# Nanobody design against acyl carrier protein

Target, acyl carrier protein from Pseudomonadota: MNASDLDKVRGFVAGMLRDHDDHGAFSDSESLIKVGRLDSLSVVKLVTFLEGDFAVDFGEVEFDPQRLDSVNGIAAVIEEYRALH

Starting nanobody: QVQLVESVGGLVQPGDSLRLSCAASGPHFRGYNIAWFRQVPGKEREFVSHIHITGLTQYADSVEGRFTISRDSAKRTVYLQMNTLAPEDTAAYYCAARRPIVDLDIRPSDMESWGQGTLVTVSS

Predicted structure:
């Protein structure tokens, strides 16, 4: 995934965290959902972001919150979908 | 092109329970959010319940605590468990499908596919 796409993912995650008054730093490998930094509404927003900005179709790539738990996991889901197309 | 079929409803007494199912056919079912609406003759369809592909559920205030929506992806089916039914719950019940969107307001105009409806009557 190119640096511009990865920055878009980081920016979206940072925005969701700020919307919940979470201004803490995060690495690309850091857990976001399992540790409770992102809630179920945030996961809904993330799914919509992936469909809108990256054309991911969750009818083709199974939704799995464990895979979406970090920036790196999100990037891997995008790359899996791109490899199918 | 998801096609939806509701189970047969029924006539029940106040306080009874009833479980409706919405069976889906067609491609990419797992990528659709599913909602239940209901309609009394002469009124607009009203929101009942919704389940997102992520598993997040939503309920109308009038049914929260009494109704439960769930999904069985292996059976391609969404269920509406209706407990403590009252005469005010009498309506035609419809399931509907849409692709995920950011807006969490669940409106009939946003739905892409509809079932044909099933009648639930709670005696008065």
């Amino acid at each position: 995934m190119n640096a511009s796409d990865l920055d878009k993912v980081r920016g979206f995650v940072a925005g969701m965290l700020r919307d919940h008054d979470d201004h803490g730093a995060f690495s690309d490998s850091e857990s976001l959902i399992k540790v409770g930094r992102l809630d179920s509404l945030s996961v809904v927003k993330l799914v919509t972001f992936l469909e809108g900005d990256f054309a991911v179709d969750f009818g083709e790539v199974e939704f799995d919150p464990q895979r979406l738990d970090s920036v790196n996991g999100i990037a891997a889901v995008i790359e899996e979908y791109r490899a199918l197309h | 092109q998801v096609q939806l079929v509701e189970s047969v409803g029924g006539l029940v007494q106040p306080g009874d329970s009833l479980r409706l199912s919405c069976a889906a056919s067609g491609p990419h079912f797992r990528g659709y959010n599913i909602a239940w609406f209901r309609q009394v003759p002469g009124k607009e369809r009203e929101f009942v319940s919704h389940i997102h592909i992520t598993g997040l559920t939503q309920y109308a205030d009038s049914v929260e605590g009494r109704f439960t929506i769930s999904r069985d992806s292996a059976k391609r089916t969404v269920y509406l468990q209706m407990n403590t039914l009252a005469p005010e719950d009498t309506a035609a019940y419809y399931c509907a499908a849409r692709r995920p969107i950011v807006d969490l307001d669940i409106r009939p105009s946003d739905m892409e596919s509809w079932g044909q409806g099933t009648l639930v009557t709670v005696s008065s």

The target site combines a largely hydrophobic helical surface, including Val43, Val44 and Val47, with a loop carrying Phe58, Phe63 and the acidic Asp57, Glu60 and Glu62. Numbering is sequential along each chain and follows no antibody scheme.

All structures and binding effects here are computed predictions, not experimental findings. Each candidate edits the best binder so far, called the parent sequence, and is compared with it.

1. T54N/I101L changes CDR2 Thr54, which rests on target Val43, Val44 and Phe63, and CDR3 Ile101, which grazes target Thr48. One would expect this candidate to bind more weakly than the parent sequence. It has no reliable pose. Asparagine may be too polar for that hydrophobic patch, though neither edit is isolated.

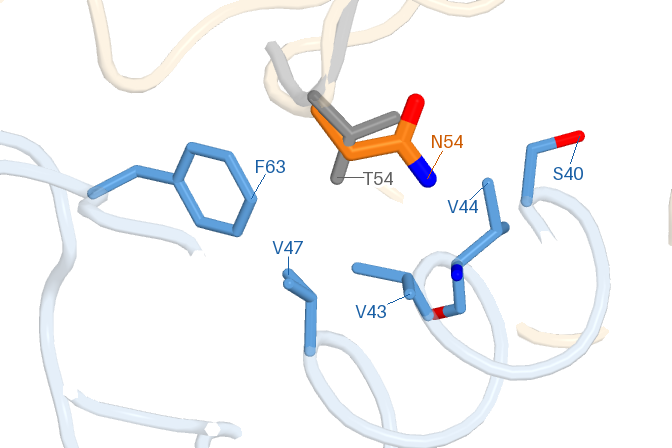
T54N, overlaid on the parent's pose, with the old side chain gray, the new one orange and target Ser40, Val43, Val44, Val47 and Phe63 blue. Dashes in these pictures mark polar contacts in a single prediction; only those that persist from model to model count as bonds in the text.

2. T54F alone replaces the same threonine, against target Val43, Val44 and Phe63, with an aromatic ring. The prediction is a regression from the parent sequence. No dependable pose emerges, suggesting that the ring, although hydrophobic, is too bulky here.

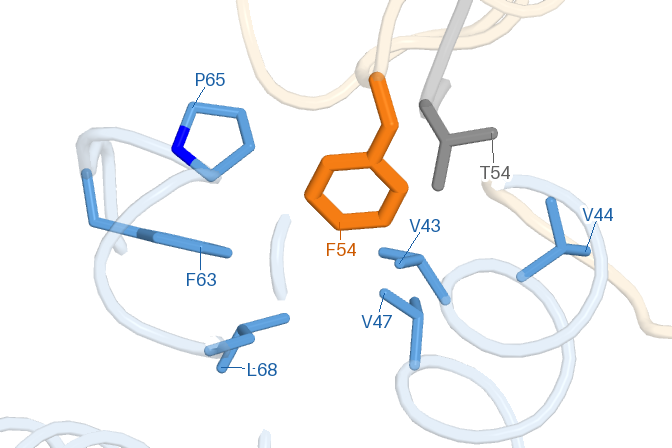
T54F with target Val43, Val44, Val47, Phe63, Pro65 and Leu68.

3. H28K/I101S changes CDR1 His28, lying against target Gly59 and Glu60, and Ile101, at the edge of target Thr48. Predicted affinity rises, and both edits carry forward. Lys28 keeps the packing and adds salt bridges to target Asp57 and Glu60, while binder Ser101 stays peripheral. Charge pairing is a plausible reason, but Ser101 may contribute too.

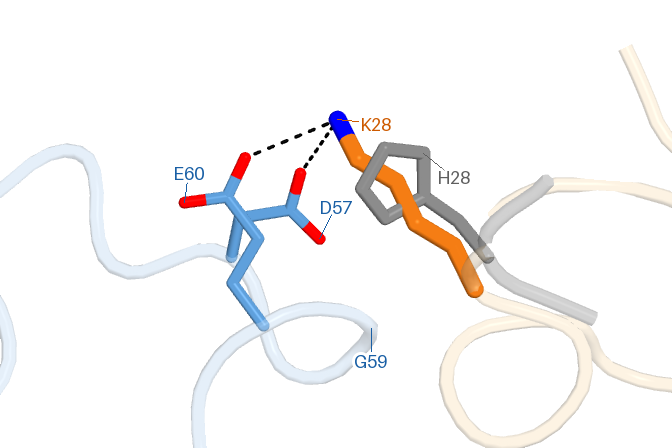
H28K with target Asp57, Gly59 and Glu60.

4. V102T puts a hydroxyl on CDR3 position 102, where valine contacts target Val44, Lys45 and Thr48. This binder is predicted to perform like the parent sequence, so valine stays. Threonine keeps the same contacts, probably because its branched shape nearly matches valine's.

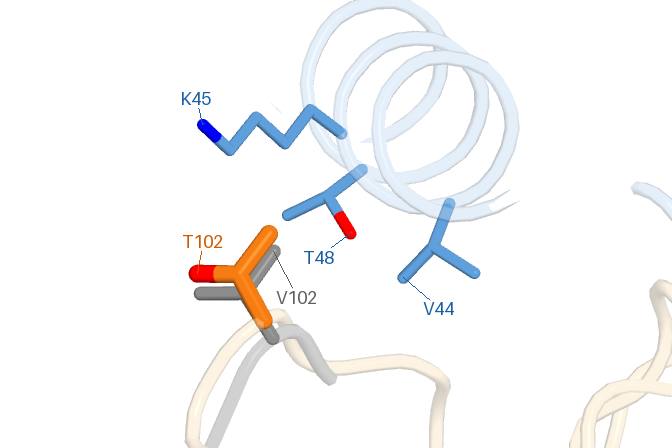
V102T with target Val44, Lys45 and Thr48.

5. R98L/P100Q changes CDR3 Arg98, which has no lasting target contact, and Pro100, which sits on target Val47 and Glu51. The model expects binding to rise, and both edits are kept. Leu98 also lacks steady contact, and Gln100 only brushes target Glu51. The binder's Ser101 backbone now hydrogen-bonds to that glutamate, and its Leu56 reaches target Ser40. Meanwhile, binder Arg99 loses a salt bridge to target Glu51, and Val102 leaves target Lys45 and Thr48. The loop may be settling differently through either edit.

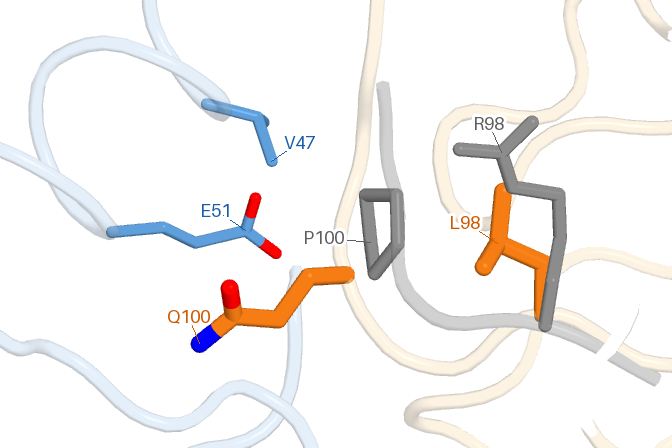
R98L/P100Q with target Val47 and Glu51.

6. T54D/L56F changes two CDR2 residues: Thr54, now also touching target Val47, and Leu56, on target Ser40 and Val44. Predicted affinity is sharply down. The binder cannot be placed reliably. Burying a carboxylate among hydrophobic groups is probably costly, and the ring may add crowding.

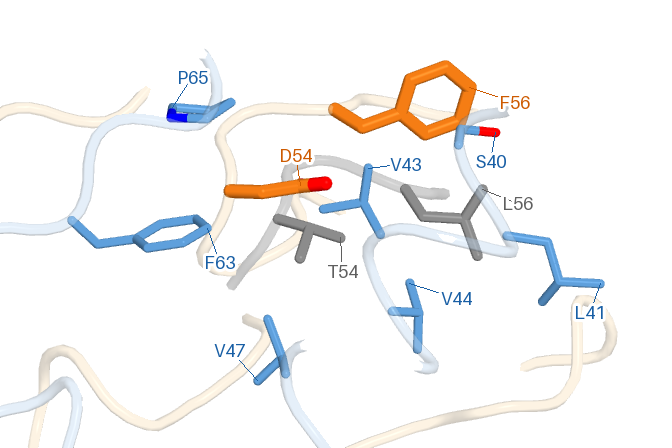
T54D/L56F with target Ser40, Leu41, Val43, Val44, Val47, Phe63 and Pro65.

7. T54I/L104Y changes Thr54 in its hydrophobic patch and CDR3 Leu104, which contacts target Leu41. One would expect much weaker binding than with the parent sequence. Ile54 retains target Val43, Val44 and Phe63 but not Val47, Tyr104 makes no lasting contact, and binder Leu56 loses target Val44. Even modest extra bulk may displace CDR2, though the tyrosine could share the blame.

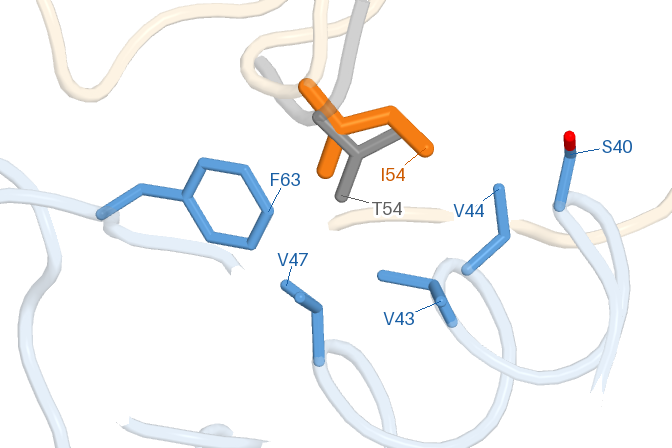
T54I with target Ser40, Val43, Val44, Val47 and Phe63.

8. R30Y/T54P replaces CDR1 Arg30, beside target Glu62, and Thr54, on the target's valines and Phe63. The model gives a large regression from the parent sequence. There is no trustworthy pose. Proline may distort CDR2, while tyrosine removes a positive charge near the target's acidic loop.

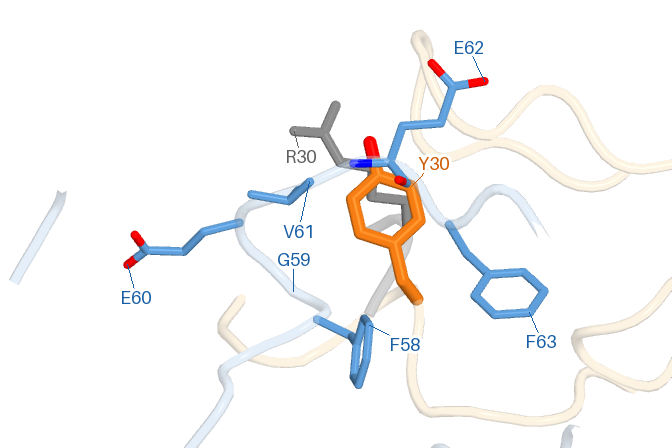
R30Y with target Phe58, Gly59, Glu60, Val61, Glu62 and Phe63.

9. N33S shortens CDR1 Asn33, which makes no persistent target contact. Computed affinity rises, and the edit joins the parent sequence. Ser33 also stays off the target. Binder Arg99 regains its salt bridge to target Glu51, and Gln100 gains packing against target Val47 and a hydrogen bond to target Thr48. Binder His52 and Ile53 leave that valine, and Ser101 loses its backbone hydrogen bond. The benefit appears indirect, perhaps through repositioning of neighbouring loops.

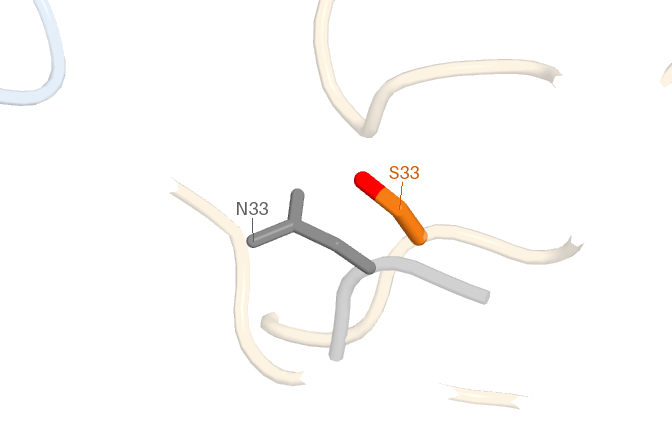
N33S, with no target residue close enough to draw.

10. T54L/Q100K changes Thr54, on the hydrophobic patch, and Gln100, which touches target Val47 and hydrogen-bonds to target Thr48 and Glu51. This binder is predicted to fall far short of the parent sequence. Its pose is uncertain. Leucine may overfill the threonine's space, and lysine cannot both donate and accept hydrogen bonds as glutamine's amide does.

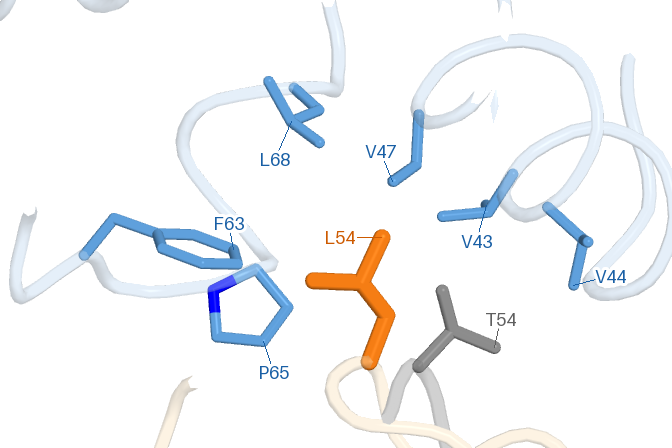
T54L with target Val43, Val44, Val47, Phe63, Pro65 and Leu68.

11. V102P replaces Val102, which in this parent again lies on target Val44, Lys45 and Thr48. The model expects binding to fall steeply. Pro102 holds none of those contacts, although binder Ile53 regains target Val47. Proline's constrained backbone probably turns this part of CDR3 away from the helix.

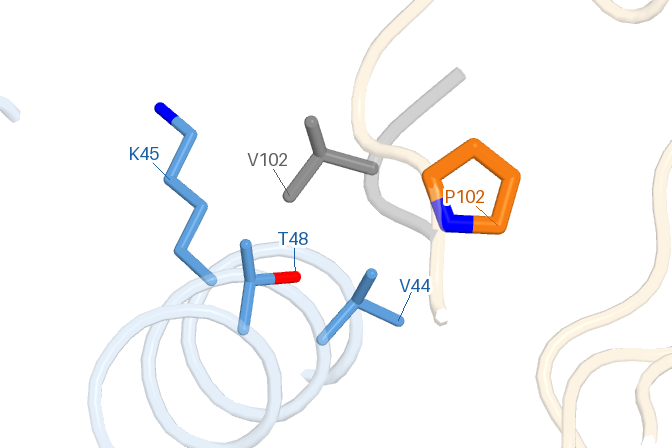
V102P with target Val44, Lys45 and Thr48.

12. S101R/L104F enlarges Ser101, which skims target Val44 and Thr48, and Leu104, now only grazing target Leu41. Modelled affinity is far down. Arg101 brushes target Val44 and Phe104 packs against it, while binder Thr54 loses target Val47 and binder Leu56 loses target Ser40. Added bulk in CDR3 may unseat CDR2.

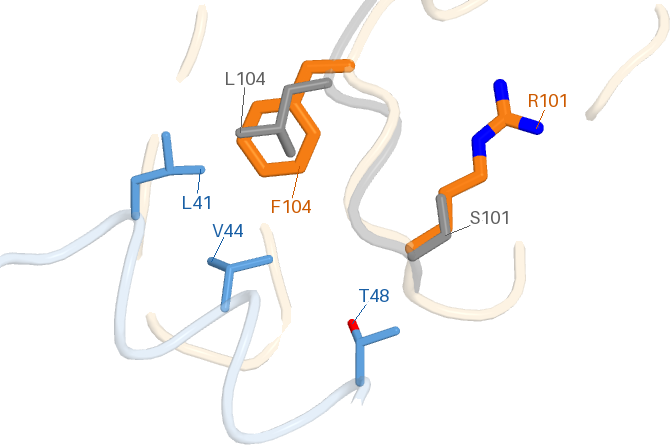
S101R/L104F with target Leu41, Val44 and Thr48.

13. R30M/G31T changes Arg30, against target Gly59 and Glu62, and its CDR1 neighbour Gly31, lightly touching target Phe58 and Gly59. One would expect far weaker binding than with the parent sequence. No reliable pose results. Lost positive charge, or a side chain where glycine had none, could disrupt the approach to the acidic loop.

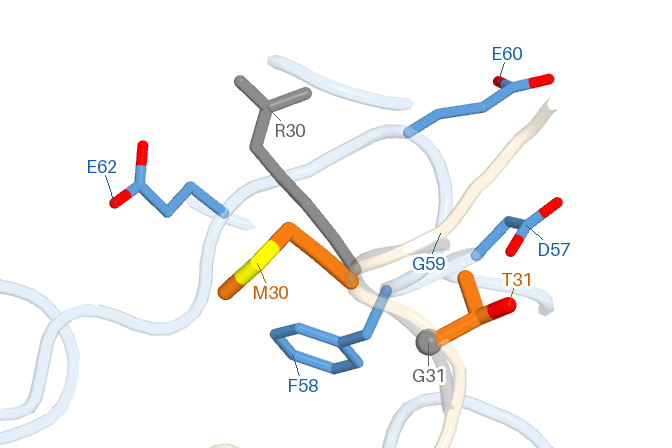
R30M/G31T, overlaid on the parent's pose, with target Asp57, Phe58, Gly59, Glu60 and Glu62.

14. L56R/V102L changes Leu56, on target Ser40 and Val44, and Val102, on target Val44, Lys45 and Thr48. The prediction is a major regression. Arg56 keeps the packing, reaches target Leu41 and hydrogen-bonds to target Ser40. However, Leu102 only skims the valine's partners, and binder Gln100 loses its hold on target Val47 and Thr48. The new CDR2 contacts apparently do not make up for a looser CDR3.

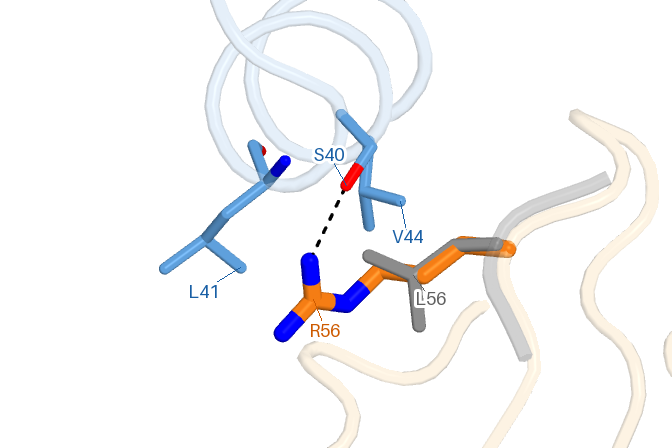
L56R with target Ser40, Leu41 and Val44.

15. L56P alone replaces the leucine lying against target Ser40 and Val44. Predicted affinity falls far below that of the parent sequence. The model finds no dependable placement. Proline probably both removes useful packing and strains the CDR2 backbone.

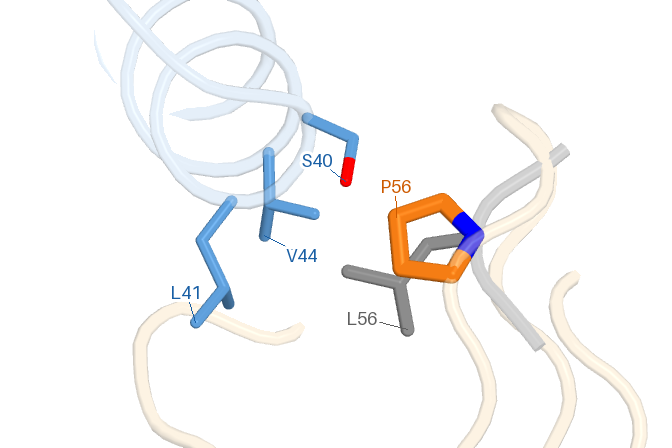
L56P with target Ser40, Leu41 and Val44.

16. Q100P/V102D restores proline in place of Gln100, hydrogen-bonded to target Thr48 and Glu51, and replaces Val102, on target Val44, Lys45 and Thr48. This binder is predicted to underperform the parent sequence. Pro100 touches only target Glu51, while Asp102 keeps only target Thr48, adding a backbone hydrogen bond. In the binder's CDR2, His52 and Ile53 replace Thr54 on target Val47, and Leu56 leaves target Ser40. The lost amide bonds and valine packing may outweigh the gains.

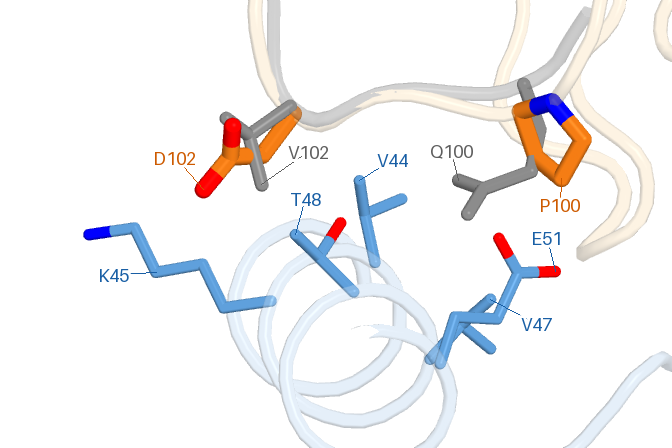
Q100P/V102D with target Val44, Lys45, Val47, Thr48 and Glu51.

17. K28R/Q100R changes Lys28, paired with target Asp57 and Glu60, and Gln100, on target Val47, Thr48 and Glu51. Computed affinity is steeply down. Arg28 preserves the salt bridges, but Arg100 merely grazes target Glu51. Binder Arg99 loses that glutamate, binder Arg30 loses target Glu62, and binder Leu56 loses target Ser40. This suggests a poor fit at position 100, although the edits are not separated.

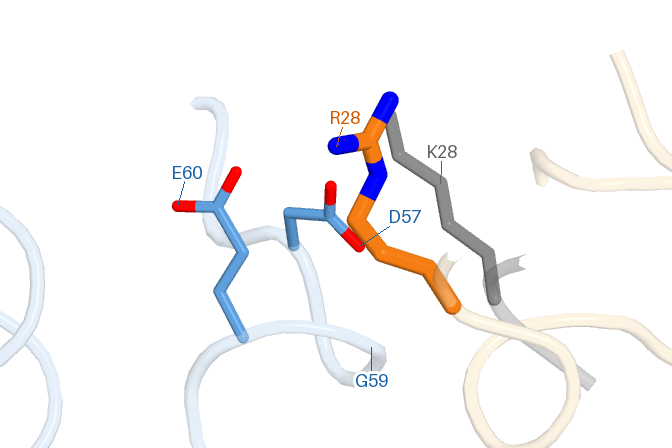
K28R with target Asp57, Gly59 and Glu60.

18. R99M/L104S changes CDR3 Arg99, salt-bridged to target Glu51 and Asp57, and Leu104, at the fringe of target Leu41. The model expects binding to fall greatly. The pose is unresolved. Methionine cannot form salt bridges, which is a likely cause, though Ser104 could also unsettle the loop.

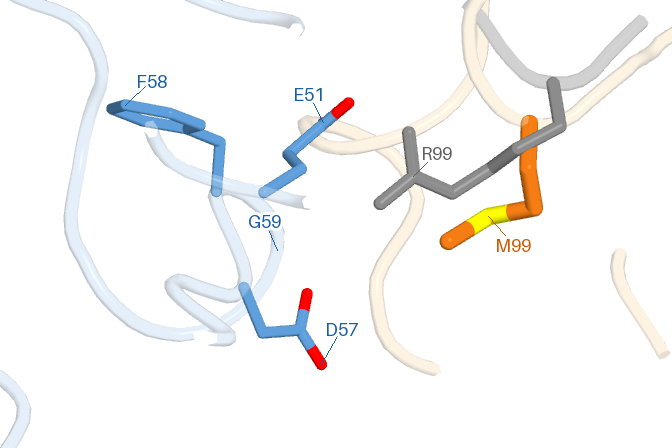
R99M with target Glu51, Asp57, Phe58 and Gly59.

The best design is candidate 9, carrying H28K/N33S/R98L/P100Q/I101S, and it is predicted to bind far better than the starting nanobody, with a confidently modelled interface.

Final sequence: QVQLVESVGGLVQPGDSLRLSCAASGPKFRGYSIAWFRQVPGKEREFVSHIHITGLTQYADSVEGRFTISRDSAKRTVYLQMNTLAPEDTAAYYCAALRQSVDLDIRPSDMESWGQGTLVTVSS

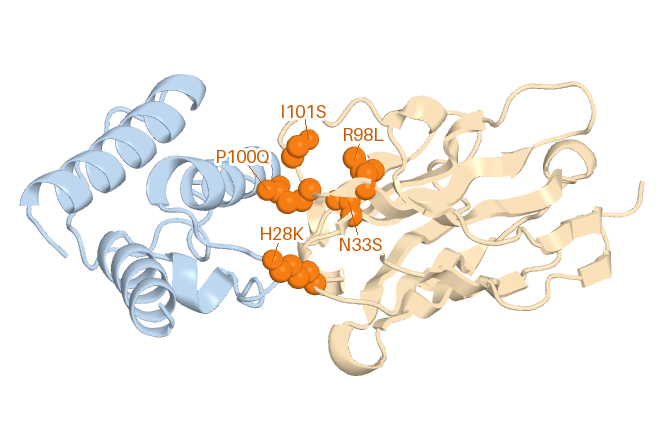
The whole final complex, with the target pale blue, the binder pale orange and side chains that differ from the start as orange spheres.

Against this target, the predictions favor positive side chains facing the acidic residues: binder Lys28 at target Asp57 and Glu60, binder Arg99 at target Glu51 and Asp57, and binder Arg30 beside target Glu62. Over the hydrophobic surface they favor close, compact packing from binder Thr54, Leu56 and Val102, supported by His52 and Ile53, with threonine equally acceptable at 102. Binder Gln100 supplies an amide for target Thr48 and Glu51, and a small serine at binder position 33 seems to help indirectly.

The predictions disfavor phenylalanine at binder position 54 and proline at 56 or 102, each tested alone. Paired edits, which give less certain evidence, also argue against the other replacements tried at 54, positive charges at 100, a larger or acidic residue at 102, aromatic rings at 104, and removing the arginine at 30 or 99.